User: How does a binder grip a site that mixes exposed leucines, polar backbone loops and a cluster of arginines? The target is a lysozyme from Paraburkholderia, and the design is a 77-residue minibinder.

Target: MAADTPRANDAMKMSAEGYAALRINEGVVMHYYNDAPVNGNCTWGVGTLAHLGPCTPGELQRAVLPEQVNAILTARVHDAERLVRATVTEHPLTQAQFDAAVSFAYNSTNRNTRETLDPANRGDMAGVAQHVSLNVMVTPRDRRGRPIGPPRRSRGLANRRVRESAPFRMQRP

Starting binder: MSKVDKAVERFLEVYKDNPEGQEIFREHVKNESSDVVIDSLVYFKAKVDGGIEKFDDEDELEEAYDALIDALEERAK

Predicted structure:
Amino acid sequence: MAADTPRANDAMKMSAEGYAALRINEGVVMHYYNDAPVNGNCTWGVGTLAHLGPCTPGELQRAVLPEQVNAILTARVHDAERLVRATVTEHPLTQAQFDAAVSFAYNSTNRNTRETLDPANRGDMAGVAQHVSLNVMVTPRDRRGRPIGPPRRSRGLANRRVRESAPFRMQRP
Amino acid sequence: MSKVDKAVERFLEVYKDNPEGQEIFREHVKNESSDVVIDSLVYFKAKVDGGIEKFDDEDELEEAYDALIDALEERAK
């Protein structure tokens, strides 16, 4: 007999369907590349930052293997799963809700994830859906990375948040 | 050690522990104009804002970032 009461979602894992949906969201690049047309940073795989500054000529010729991409994606998903399990401790999630929460956590700061998912602990799935749906803003920044105006809606982020919020809107008491 | 070099080392204390990537960044700062390096940092900041790059000490990251930008702007004068 376990001595501790388990957290409500400790046995949950992202489904195969969740992994597939995440791969569509994240885009996969099987080579090293600079992440902007001018002065971008060396990047590979699923948006993985290799370093600041452009890729070296050697890096641009370096092969990226599918198992490297799968390994980093899996590791990042495991981190997101741990955060979701540690955040939503008091109320079970459906598989669709858990997959969506992991997808959100994968693409958000840890602080933002905890704040966004917290309503699930009291069963307030509509509250989670609202927070996820509102997380569509990007801060425009000047050449020095400083905010130059109010946050603006990102169409790409908004499309992802529609998918991630839907499992929480379909919850019925 | 120059003002830029000190700001780079402060930034690298919070960024990550990949020594090869850190050395590439040091060379990038040394070999390129301030405007080029600032572009790299702005693109990095976008990944931080989007949660792709995650940090334990987000406040120190902001301070180290701002100090590095300031030092690079001063170097450009």

Model: It has to cover nonpolar surface while finding partners for polar groups that lose their water. Every structure and outcome here is a prediction, and none comes from measurement. Edits always name binder residues, and each variant is compared with the template, the best design so far.

User: What does Y15A+F25L do?

Model: Predicted binding is much weaker. Binder Y15 lies against target L49 and L52, which alanine no longer reaches, while L25 still meets target L52. Binder K47 and E53 also leave target L49. Uncovering these leucines is a plausible cause, though neither edit is isolated.

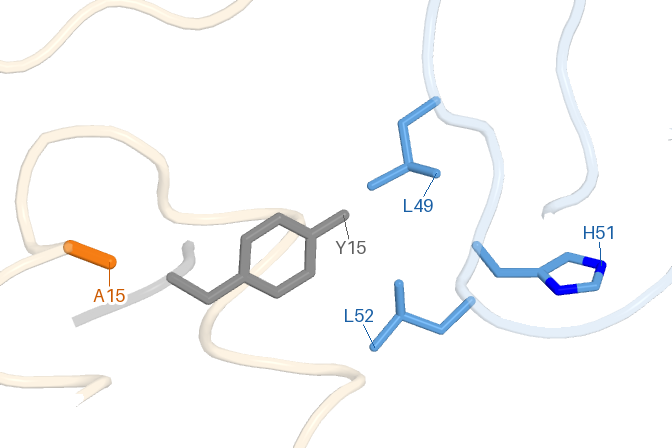
Y15A near target L49, H51 and L52, with the old side chain gray, the new one orange and target residues blue. These views use one predicted model apiece and draw its polar contacts as dashes; only those that persist from model to model count as bonds in the text.

User: And G50D?

Model: It is predicted to be harmless, without a gain, so the template stays. Like glycine, aspartate at this helix 3 position only grazes target N107 and S108.

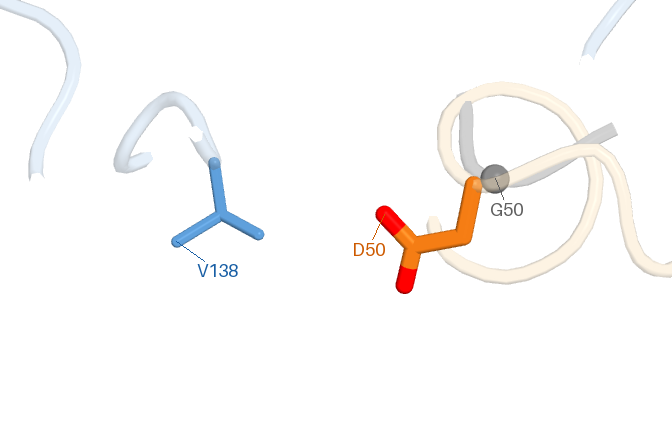
G50D with target V138.

User: What about Y43F+I69K?

Model: The pair is predicted to be very harmful. Binder Y43 rests on target A36, N39 and G40 and hydrogen-bonds to the target V38 backbone, while I69 touches target R144. The variant cannot be placed reliably, so its contacts are unknown. Repulsion between lysine and arginine is only a guess.

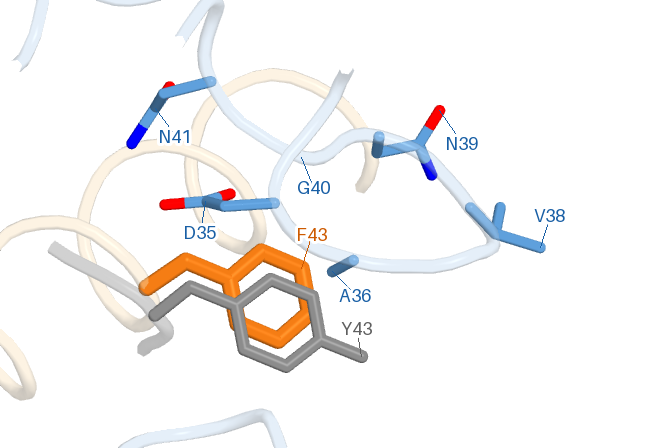
Y43F with target A36, V38, N39 and G40.

User: How does F25V+D35N fare?

Model: The modelled interaction gets weaker. Binder N35 trades a salt bridge with target R144 for a hydrogen bond to target R143. V25 still touches target L52, but binder Y15 no longer does. Either the lost charge or the thinner cover could matter.

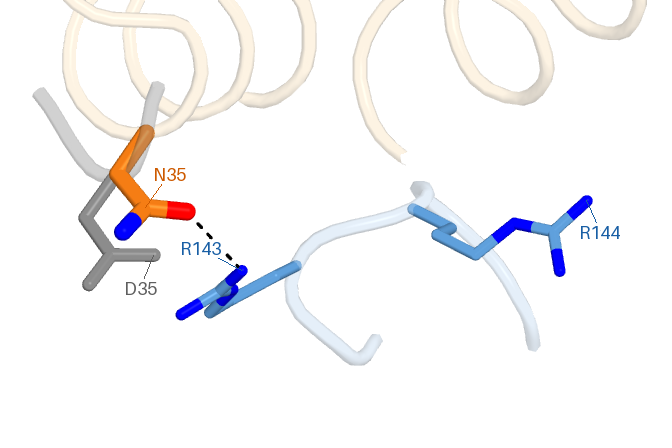
D35N with target R143 and R144.

User: What happens with I38M?

Model: Predicted binding is stronger, and M38 enters the template. This helix 3 side chain moves from target R144 to R143. Binder Y65 gains a hydrogen bond to the target R143 backbone, and binder D70 replaces binder D35 in pairing with target R144. Flexible methionine may fit better along the arginine's hydrocarbon stem.

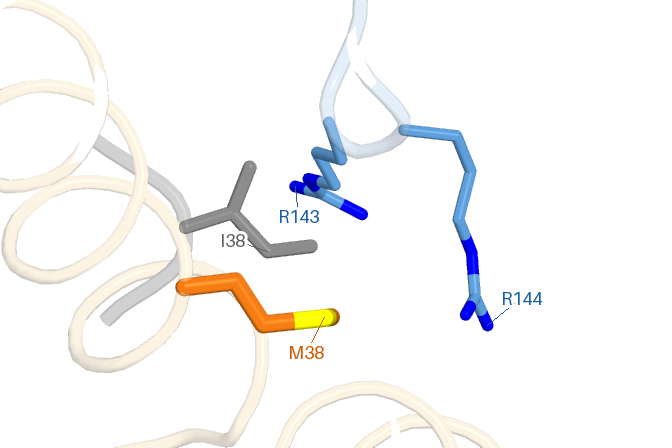
I38M with target R143 and R144.

User: And E53Q?

Model: Predicted binding holds level, and the template keeps E53. This loop glutamate hydrogen-bonds to the target L49 backbone and pairs with target R76, whereas glutamine merely brushes L49. Those bonds appear dispensable.

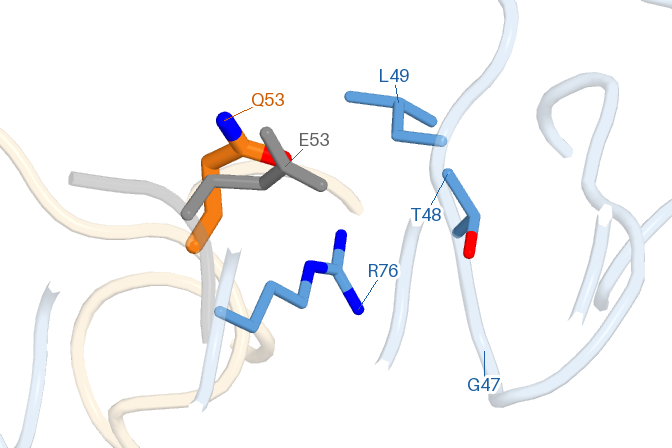
E53Q with target L49 and R76.

User: What about S40H+D66E?

Model: The modelled interaction is about the same, so neither is kept. Binder S40 has a backbone hydrogen bond to target N41. Histidine retains it and adds bonds to target N41 and the backbone of target N39 and G40. Position 66 hardly reaches target R144 either way. The added contacts bring no evident benefit here.

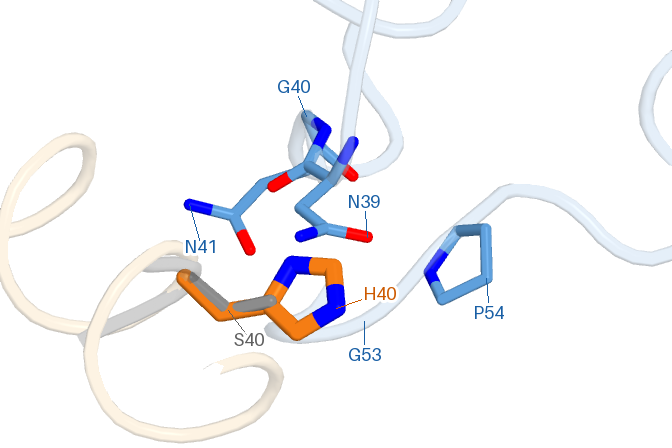
S40H with target N39, G40 and N41.

User: How does D39Y+G50Y do?

Model: It is a large predicted loss. Binder Y39 touches target V38 and N39 but lacks aspartate's hydrogen bond to N39, and Y50 reaches target V138 and L157. Binder M38 leaves target R143, and Y43 loses its hold on target V38 and N39. The bulky rings may displace helix 3.

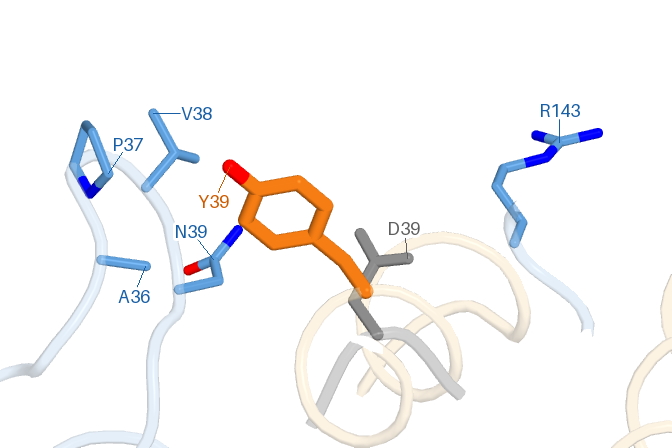
D39Y with target V38, N39 and R143.

User: And D39S?

Model: By the model, this variant is less likely to bind. Serine still touches target N39 without hydrogen-bonding to it, and binder Y43 loses its bond to the target V38 backbone. Aspartate's reach and acceptor oxygens seem to suit the asparagine.

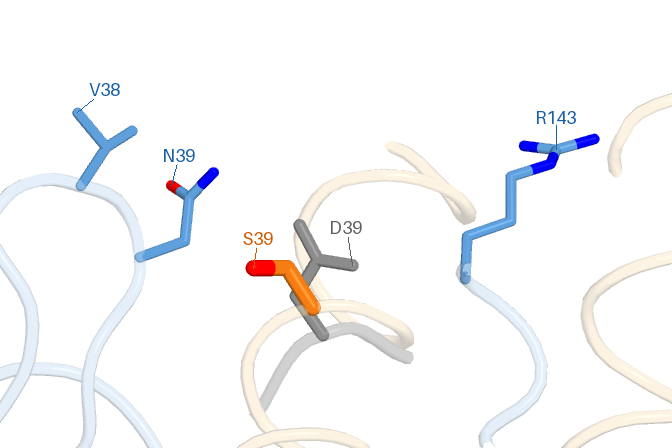
D39S with target V38, N39 and R143.

User: What does F25Q+D35E do?

Model: It is predicted to be harmful. Binder E35 preserves the salt bridge with target R143. Q25 still meets target L52, adding a bond to its backbone and contact with target H51. The contacts don't readily explain the loss, although a polar amide may cover leucine less well than a phenyl ring.

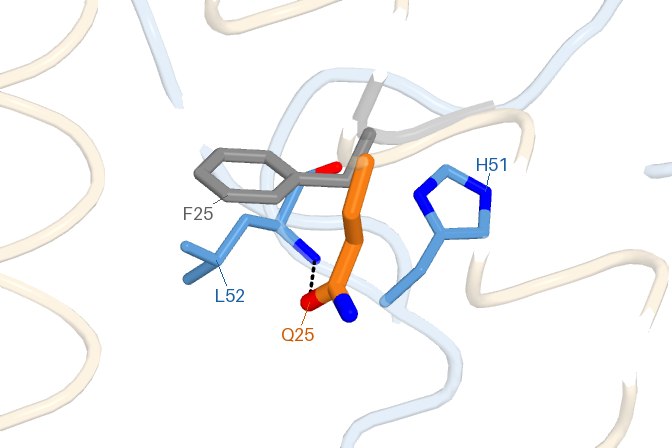
F25Q with target H51 and L52.

User: And E20N+F25L?

Model: Predicted binding is weaker. Binder position 20 has no stable contact before or after, L25 stays on target L52, and E53 loses its bond to the target L49 backbone. Suspicion falls on losing F25, though it has not been changed alone.

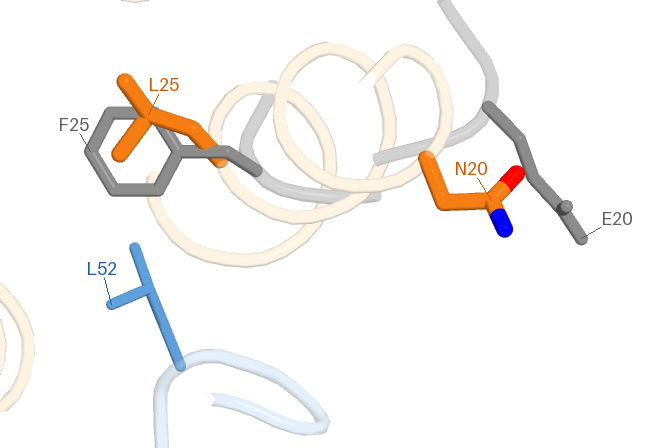
F25L and E20N with target L52, the old binder laid onto the new pose.

User: What about E73Y?

Model: There is no real predicted change, and E73 stays. Its salt bridge with target R144 gives way to tyrosine lying against that arginine, perhaps an even exchange.

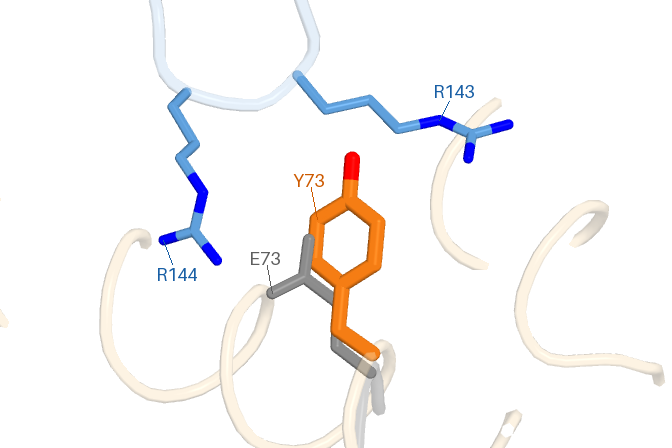
E73Y with target R143 and R144.

User: How does S40H+G50A fare?

Model: The modelled interaction gets stronger, and both edits join the template. Binder H40 adds hydrogen bonds to the backbone of target N39 and G40 and touches target P54. A50 only skims target N107, S108 and T109, but alanine may steady the helix. Since S40H+D66E was neutral, alanine or the combination may matter, but neither edit is tested alone.

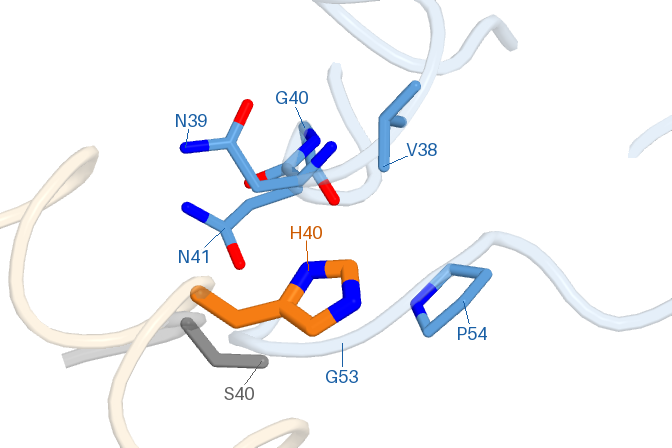
S40H with target N39, G40, N41 and P54.

User: And I52L+K54R?

Model: This is a predicted loss. Binder K54 hydrogen-bonds to the backbone of target A105 and S108, whereas arginine shifts to target Y106 and N110. L52 loses the backbone hydrogen bond that I52 makes with target R76. The original loop may simply fit these partners better.

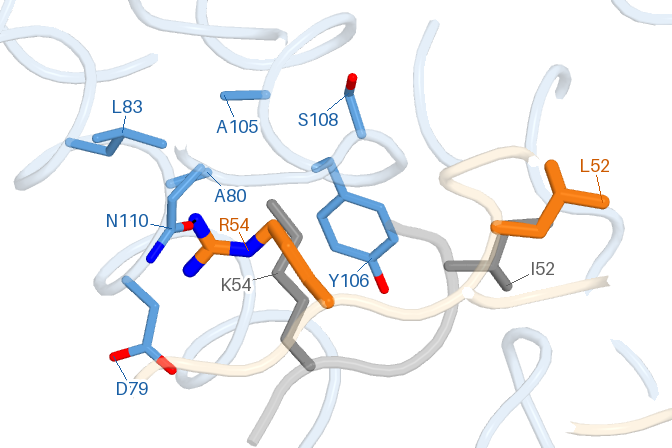
K54R and I52L with target A105, Y106, S108 and N110.

User: What happens with M38F+Y43K?

Model: The pair is predicted to be helpful, giving a new template. Binder F38 stays against target R143. K43 keeps contact with target A36 and N39 but drops tyrosine's bond to the target D35 backbone, and binder D39 regains its side-chain bond to target N39. An aromatic face suits arginine, and lysine may benefit from nearby target D35, but the credit cannot be divided.

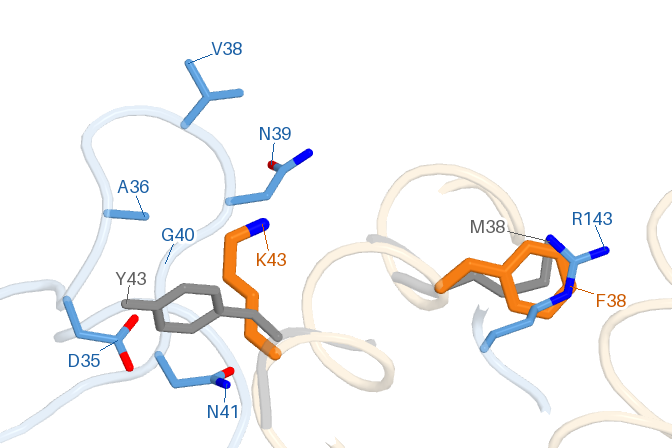
Y43K and M38F with target D35, A36, N39 and R143.

User: What about K47Q+Y65R?

Model: The modelled interaction weakens. Binder Q47 cannot keep lysine's salt bridge with target D35. R65 loses tyrosine's bond to the target R143 backbone and brings positive charge toward an arginine-rich loop. Either could be responsible.

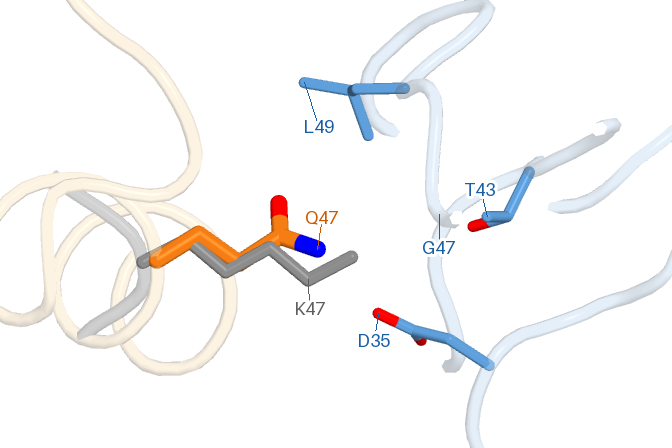
K47Q with target D35, G47 and L49.

User: And F38A+K45Y?

Model: The model makes this variant less likely to bind. Binder A38 scarcely reaches target R143, and E73 also stops resting against it. Position 45 goes from marginal contact to nothing stable, so removing the phenyl ring is the likelier cause.

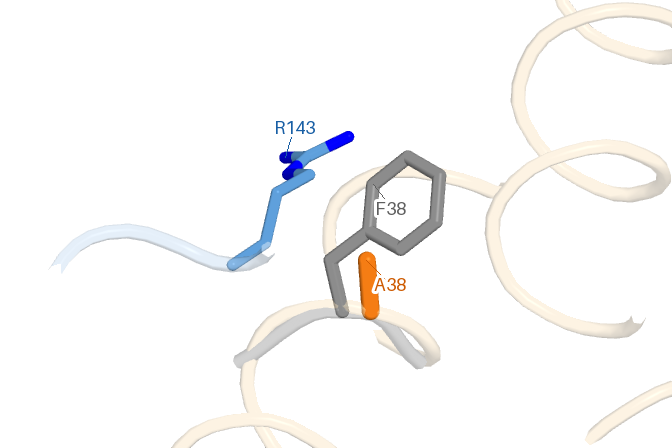
F38A with target R143.

User: Which design is best overall?

Model: It carries I38F+S40H+Y43K+G50A, and its predicted binding is much stronger than at the start, with a confidently modelled interface.

Final binder: MSKVDKAVERFLEVYKDNPEGQEIFREHVKNESSDVVFDHLVKFKAKVDAGIEKFDDEDELEEAYDALIDALEERAK

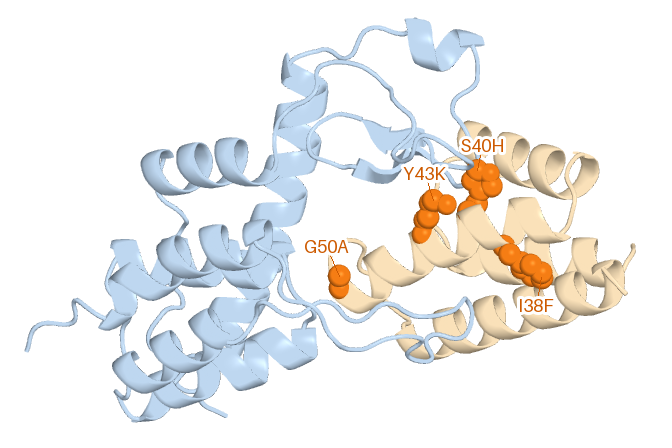
The final complex, with the target pale blue, the binder pale orange and side chains that differ from the start as orange spheres.

User: What does this target want from a binder?

Model: The predictions favor aromatic cover over target L49 and L52, supplied by binder F11, Y15, F25 and F44. Against target R143 they favor methionine or phenylalanine at binder position 38, with Y65, I69, D70 and E73 around the same arginine loop. Along the target loop from D35 to N41, they favor binder D39 and H40 for hydrogen bonds, K43 for side-chain contact and K47 for a salt bridge. The best design also has a small alanine at 50 and keeps binder K54 bonded to target backbone.

They disfavor shrinking binder positions 15, 25 or 38, replacing D39, neutralizing K47, altering I52 and K54 together, and adding positive charge at 65 or 69. Most of these lessons rest on paired edits, so they are less certain than the isolated effects of I38M and D39S.